# Designing a minibinder for an Actinophytocola IclR-type protein

The target is an HTH iclR-type domain-containing protein from Actinophytocola, possibly just one domain of it. Its binding site consists of an exposed β-strand, a neighbouring helix and the loops around them.

Target sequence: MTAEPLVAQAGSSCRSVRNAFRLLELLSANPNGMRLARLVDRTGLPKSSVHRILGTLQDMDVVWRDEDDGVYRLTGSWHEVVSPRRRSEFSAPVLSHDGRQVAGLTLRLRGHVSPGAPSERLTRLVTDLAHAVSRRIRP

Starting minibinder, 87 residues long: SIRFRLRQEPGSGDTYTERRSIDGRRPIQRVRARASYDPDTNTNTQEFEFELPNGESGTVTFELFFAPGFTLEHNFFFEAEAEEDEQ

Here is the predicted structure of the unmutated complex.
Amino acid sequence: MTAEPLVAQAGSSCRSVRNAFRLLELLSANPNGMRLARLVDRTGLPKSSVHRILGTLQDMDVVWRDEDDGVYRLTGSWHEVVSPRRRSEFSAPVLSHDGRQVAGLTLRLRGHVSPGAPSERLTRLVTDLAHAVSRRIRP
Amino acid sequence: SIRFRLRQEPGSGDTYTERRSIDGRRPIQRVRARASYDPDTNTNTQEFEFELPNGESGTVTFELFFAPGFTLEHNFFFEAEAEEDEQ
């Protein structure tokens, strides 16, 4: 009888990769870093799963754990790789002519979106579209 | 690049097109669009699913939610359009 409880994910490696990127996005959004318990809370993943993925990321020198406070952080070289350009959600208010918000427009990106598109350009895009919508909304 | 435009449905009074692009370097091979409205949140959602020739895929979603007392008077459509690669 072979017992491989923690390696049983060989057939579901895509899930582990997805979860690793969820952790990387959290660390990118929190440059001061996060403790294991908070990463577990924010992802809803089992603690053992988070700890294992973080261990792998440490072995790859993608994250590091501060020994003084136990906080995980992205290594400096990886901040640019997982930087804000991987942001997946952009919003702008739709304003009436008197400046009151009457609607909101959110652009949400999933999967492949050009990593060369700056967040600034995407923010301007959603703002311009919100202006276009404002010309077409009535009470 | 991927261009988005706002278009109102024909027969709803107005037709409007606004084109904007997200700098996507690859042509989109397939675009599937879905629209829905949630009356509980007063939100119009338009989702575009696409697949690129290299097998990469993704989704672009626009959510347009309205403050109380406001609503969409016309069917609005955001359209996605791939541009040829910048050589």

The binder's fifth strand pairs with the target strand running from V102 to R110, while other binder side chains meet the target helix between L122 and R136. All structures and effects on binding here are a prediction model's presumably reasonable guesses, not measurements.

Mutations are always in the binder, and each variant is built on, and compared with, the best design so far.

## N44→Y/E63→R

N44 has no lasting target contact, while E63 forms a salt bridge with target R108. What happens with tyrosine at 44 and a reversed charge at 63?

The variant is expected to bind about as well, so the start is retained. R63 loses the bridge but keeps its backbone hydrogen bond to target T106, suggesting that the charge pair is dispensable.

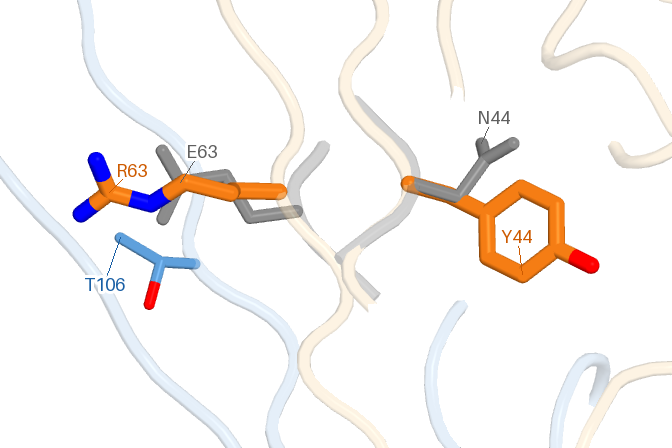
E63→R and N44→Y with target T106; old side chains are gray, new ones orange and target residues blue. These views use one predicted model apiece and draw its polar contacts as dashes; the description keeps to bonds found in a majority of the models.

## T61→D/T71→I

T61 pairs its backbone with target R108, and loop residue T71 grazes target I137 and R138. How do aspartate and isoleucine compare?

A weaker binder is expected, and it cannot be placed reliably on the target. Aspartate is a poor strand former and may disturb the pairing, though either mutation could be responsible.

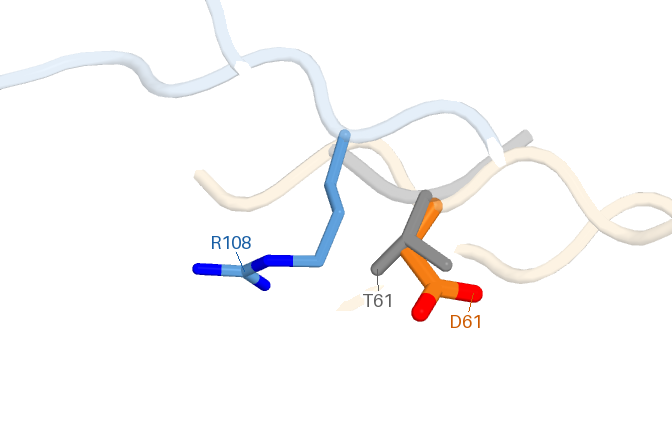
T61→D, laid onto the earlier pose, with target R108.

## F50→D/L64→Y/T71→Q

L64 rests against target L105 and V133, T71 lies at the rim, and F50 makes no regular contact. What does changing all three do?

This variant is expected to be a weaker binder, with no dependable pose. Tyrosine may crowd the leucine's space, or D50 may destabilize the binder's fourth strand.

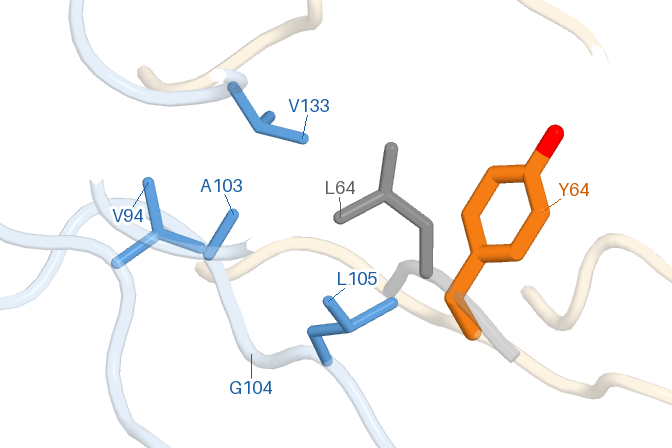
L64→Y, laid onto the earlier pose, with target V94, A103, G104, L105 and V133.

## I22→V

In the second strand, I22 touches L122 and L125 of the target helix. Does one carbon fewer matter?

Predicted binding is about level, and isoleucine stays. Valine no longer reaches the helix consistently, so these contacts seem to contribute little here.

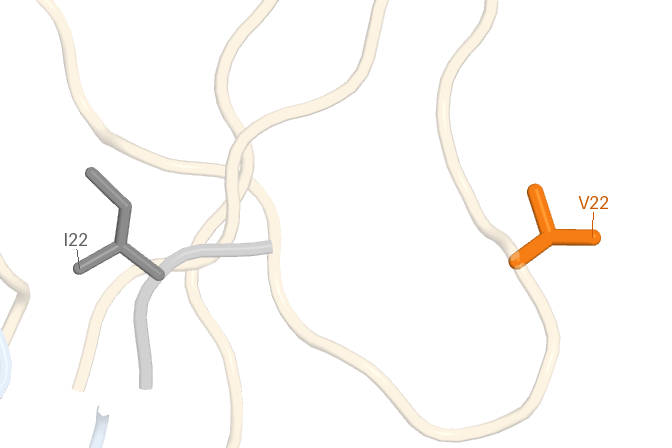
I22→V, with no target residue near enough to draw.

## A67→K

Just past the pairing strand, A67 touches target V102 and hydrogen-bonds to its backbone. What does a long, charged side chain do here?

The variant is expected to be a comparable binder and is not adopted. K67 preserves both interactions and adds packing and a hydrogen bond with target Q101, without evident benefit.

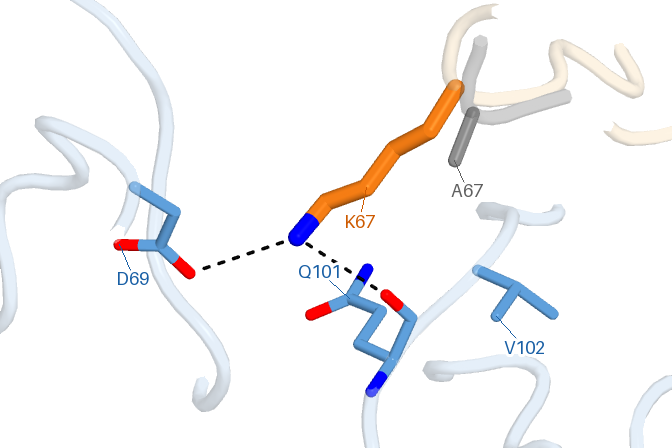
A67→K with target D69, Q101 and V102.

## R20→N/E63→D

R20 lies against target L125 and forms a salt bridge with target D128, while E63 bridges to target R108. What follows from shortening both?

Little change in binding is expected, and neither mutation is kept. D63 still reaches R108, whereas N20 touches only L125, so the D128 bridge also appears optional.

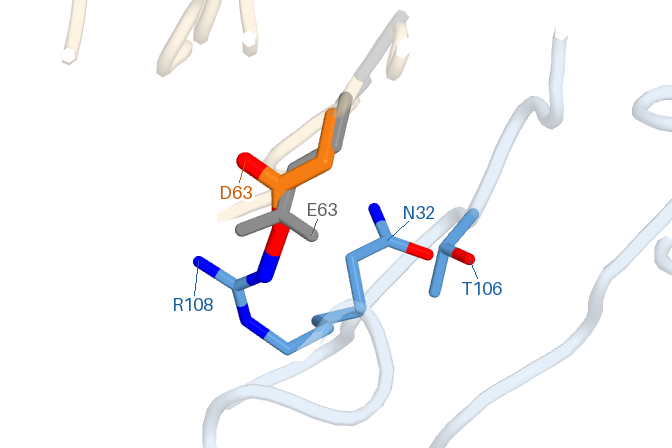
E63→D with target N32, T106 and R108.

## E56→S

At the beginning of the pairing strand, E56 leans on target H112. How does a small serine fare?

Binding is predicted to be much the same, leaving the start in place. S56 only brushes H112, and binder F76 gains contact with target V133. The H112 packing is probably minor.

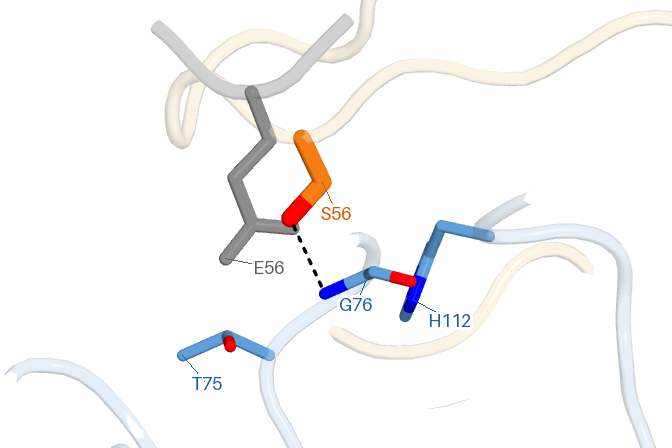
E56→S with target T75, G76 and H112.

## G11→N/A67→P

Loop residue G11 has no stable contact, while A67 pairs with the backbone of target V102. What do asparagine and proline bring?

The expected result is a weaker binder, with an uncertain pose. Proline lacks the amide hydrogen that alanine and lysine both offer, which could break the V102 pairing, although N11 may also contribute.

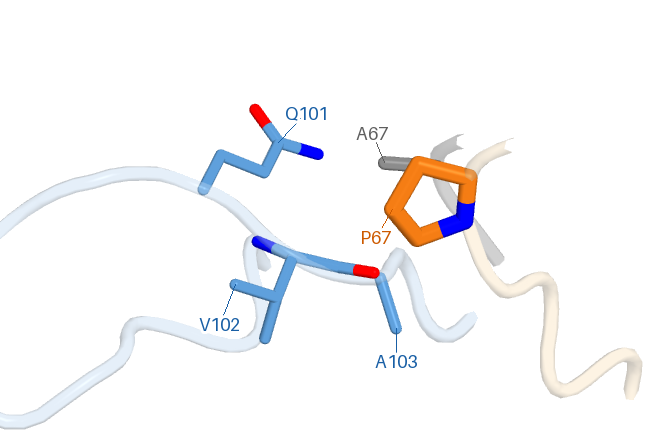
A67→P, laid onto the earlier pose, with target Q101, V102 and A103.

## F65→T

F65 covers target G104 and shares a backbone hydrogen bond with it. What if threonine replaces the ring?

This variant is expected to be a stronger binder and becomes the best design so far. T65 keeps only the backbone bond, so the contacts do not explain the gain. Threonine's preference for β-strands may steady the pairing.

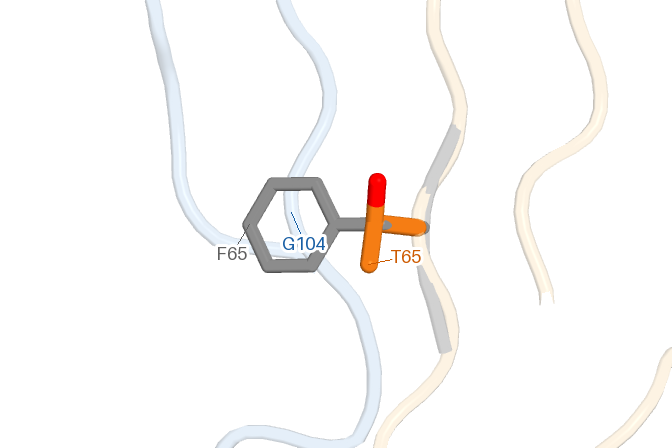
F65→T with target G104.

## E49→D

E49, in the fourth strand, has no persistent contact with the target. Does a shorter acid make a difference?

It does: a weaker binder is expected. D49 also stays clear of the target, and the contact gained between binder Y16 and target A132 offers no explanation. Aspartate may suit the binder's sheet less well.

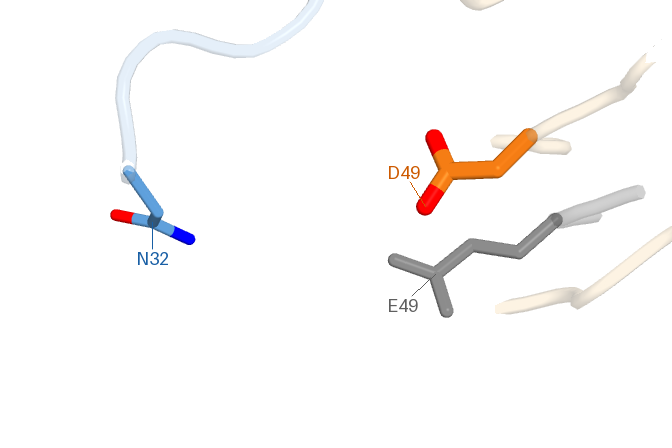
E49→D with target N32.

## D23→P/G58→F/L72→P

D23 forms a salt bridge with target R121, strand residue G58 skims the target around G111, and L72 grazes target V133, R136 and I137. What comes of two loop prolines and a new ring?

Together they are expected to make a stronger binder, and all three are carried forward. The pose shifts: neither proline holds a contact, and F58 just brushes target R110 and G111. Binder F76 gains target I137, while binder S57 and F78 let go of target H112 and L129, respectively. A stiffer backbone might explain the gain, but no single mutation can be credited.

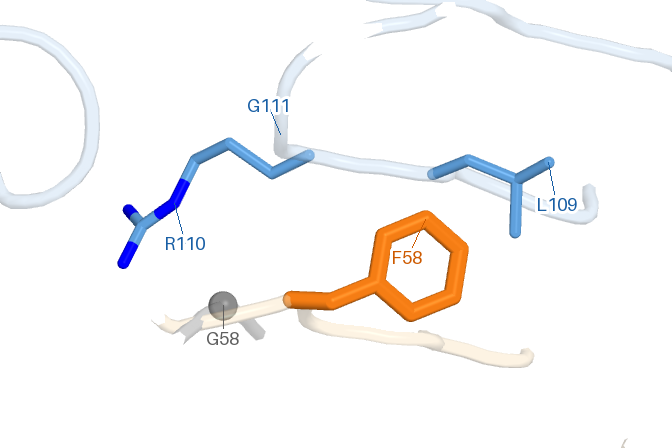
G58→F with target L109, R110 and G111.

## D14→T/E51→Q/F70→Y

D14 now scarcely meets target R136, E51 has no regular partner, and loop residue F70 sits against target V102 and I137. What is the effect of removing two charges and adding a hydroxyl?

An equally good binder, roughly, is expected, and the mutations are left behind. Y70 keeps V102 but loses I137, while binder F58 settles against target G111, perhaps in compensation.

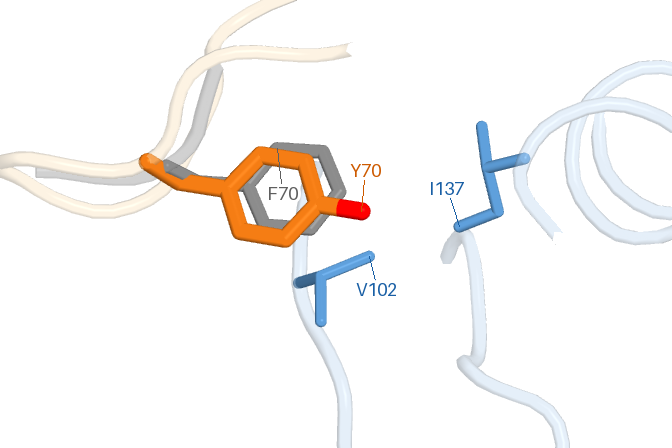
F70→Y with target V102 and I137.

## R25→P/V60→I

Loop residue R25 has no lasting contact, and V60, in the pairing strand, touches target L109. How do proline and a slightly larger side chain perform?

The pair is expected to give a stronger binder, now the best design so far. In a shifted pose, P25 meets target P115 and I60 spans target L107 and L109. Binder Q8 hydrogen-bonds to the backbone of target R136, and binder Y16 to target R135. Fuller hydrophobic packing is a plausible cause, though the two mutations' shares are unknown.

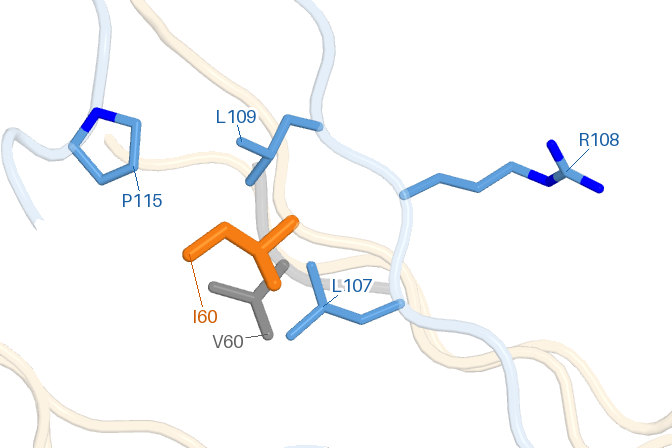
V60→I with target L107, R108, L109 and P115.

## P23→S/P25→N/P72→L

P23 now rests on target A117 and R121, P25 lies on target P115, and P72 skims the target's tail. What happens when these prolines are replaced?

The variant is expected to be a weaker binder. S23 and L72 make only glancing contacts, N25 holds none, and binder F66 and F70 both lose target I137. The prolines, as a group, probably supply packing and loop shape.

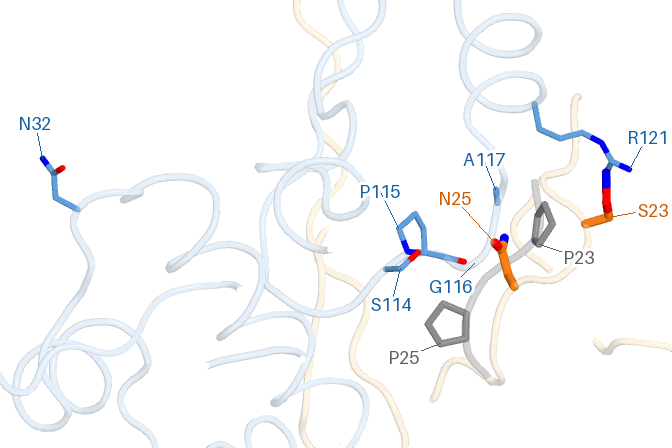
P23→S and P25→N with target S114, P115, G116, A117 and R121.

## L6→F/L52→V/E56→P

L6, in the first strand, contacts target A132 and V133, while L52 and E56 both touch target V113. How does reshaping both patches turn out?

A weaker binder is predicted. F6 adds target R136, but V52 loses V113 and P56 moves to target H112. Binder Q8 and E73 also lose hydrogen bonds to the target backbone, and these losses may outweigh the ring's extra reach.

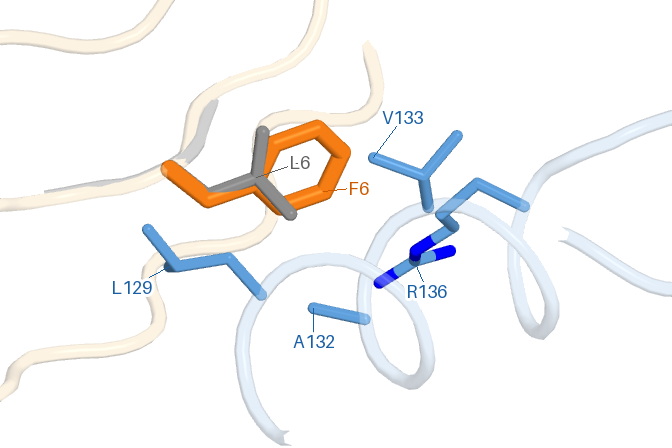
L6→F with target L129, A132, V133 and R136.

## Y16→L/F62→D

Y16 lies on target A132 and R136 and hydrogen-bonds to R135, while F62 nestles among target L105, L107 and L129. What do leucine and aspartate do in their places?

They are expected to yield a weaker binder. L16 retains only R136, and D62 hardly reaches the target strand. A charge likely suits this leucine cluster poorly, though losing the tyrosine may matter too.

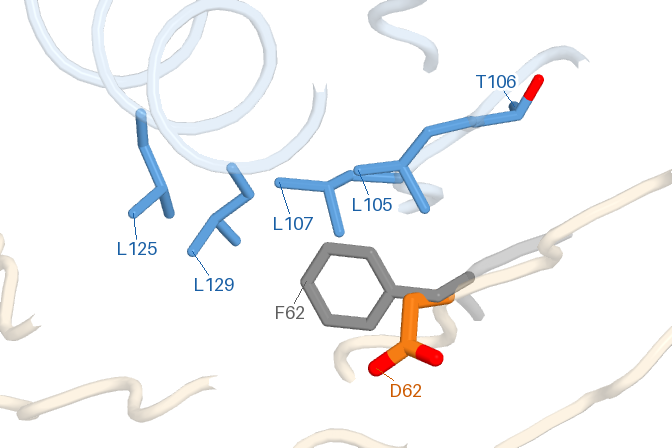
F62→D with target L105, T106, L107, L125 and L129.

## I60→D

I60 sits against target L107 and L109. What if it alone becomes aspartate?

This is expected to be a far weaker binder. D60 still touches both leucines, but the pose shifts and binder Y16 loses target R135 and R136. Burying a carboxylate against hydrocarbon is probably costly, since it gives up water without gaining a polar partner.

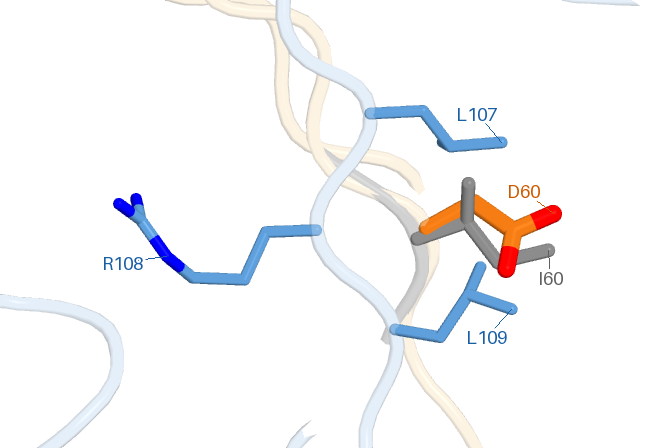
I60→D with target L107, R108 and L109.

## F76→Y/F78→H

In the sixth strand, F76 contacts target V133, R136 and I137, and F78 contacts target L105 and L129. How do more polar rings compare?

The prediction is for a weaker binder. Y76 loses I137, H78 holds no stable contact, and binder Q8 and E73 lose their bonds to the target backbone. This surface seems to prefer nonpolar rings, although the two mutations cannot be separated.

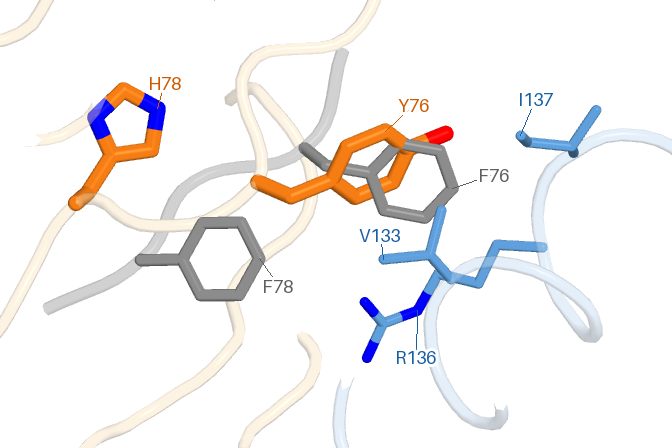
F76→Y and F78→H with target V133, R136 and I137.

## What this target wants

The overall best design carries D23→P/R25→P/G58→F/V60→I/F65→T/L72→P. It has a confidently predicted interface and is expected to be a far stronger binder than the start.

Final sequence: SIRFRLRQEPGSGDTYTERRSIPGPRPIQRVRARASYDPDTNTNTQEFEFELPNGESFTITFELTFAPGFTPEHNFFFEAEAEEDEQ

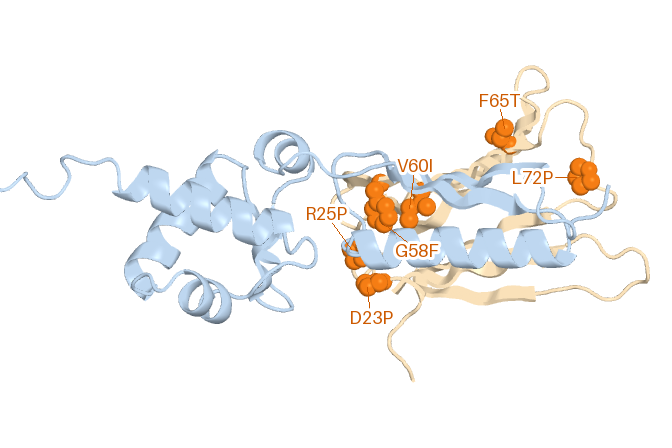
The final complex, with the target pale blue, the binder pale orange and side chains that differ from the start as orange spheres.

The predictions favor regular backbone pairing, in which binder positions 59, 61, 63, 65 and 67 meet target R110, R108, T106, G104 and V102. Threonine suits 61 and 65, and 67 accepts alanine or lysine.

They also favor nonpolar side chains between the target's strand and helix. The evidence is clearest for binder I60, with support from combined mutations for F62, L64, F76 and F78. Binder L6 and Y16 cover the helix, while F58 and the loop prolines at 23, 25 and 72 belong to favorable combinations. The salt bridges to target R108 and D128 appear to matter less.

Above all, the predictions argue against placing a charge against the target's leucines. They also suggest caution with proline at 67, polar rings in the hydrophobic patch, and aspartate in the binder's strands, although position 63, beside target R108, tolerates it.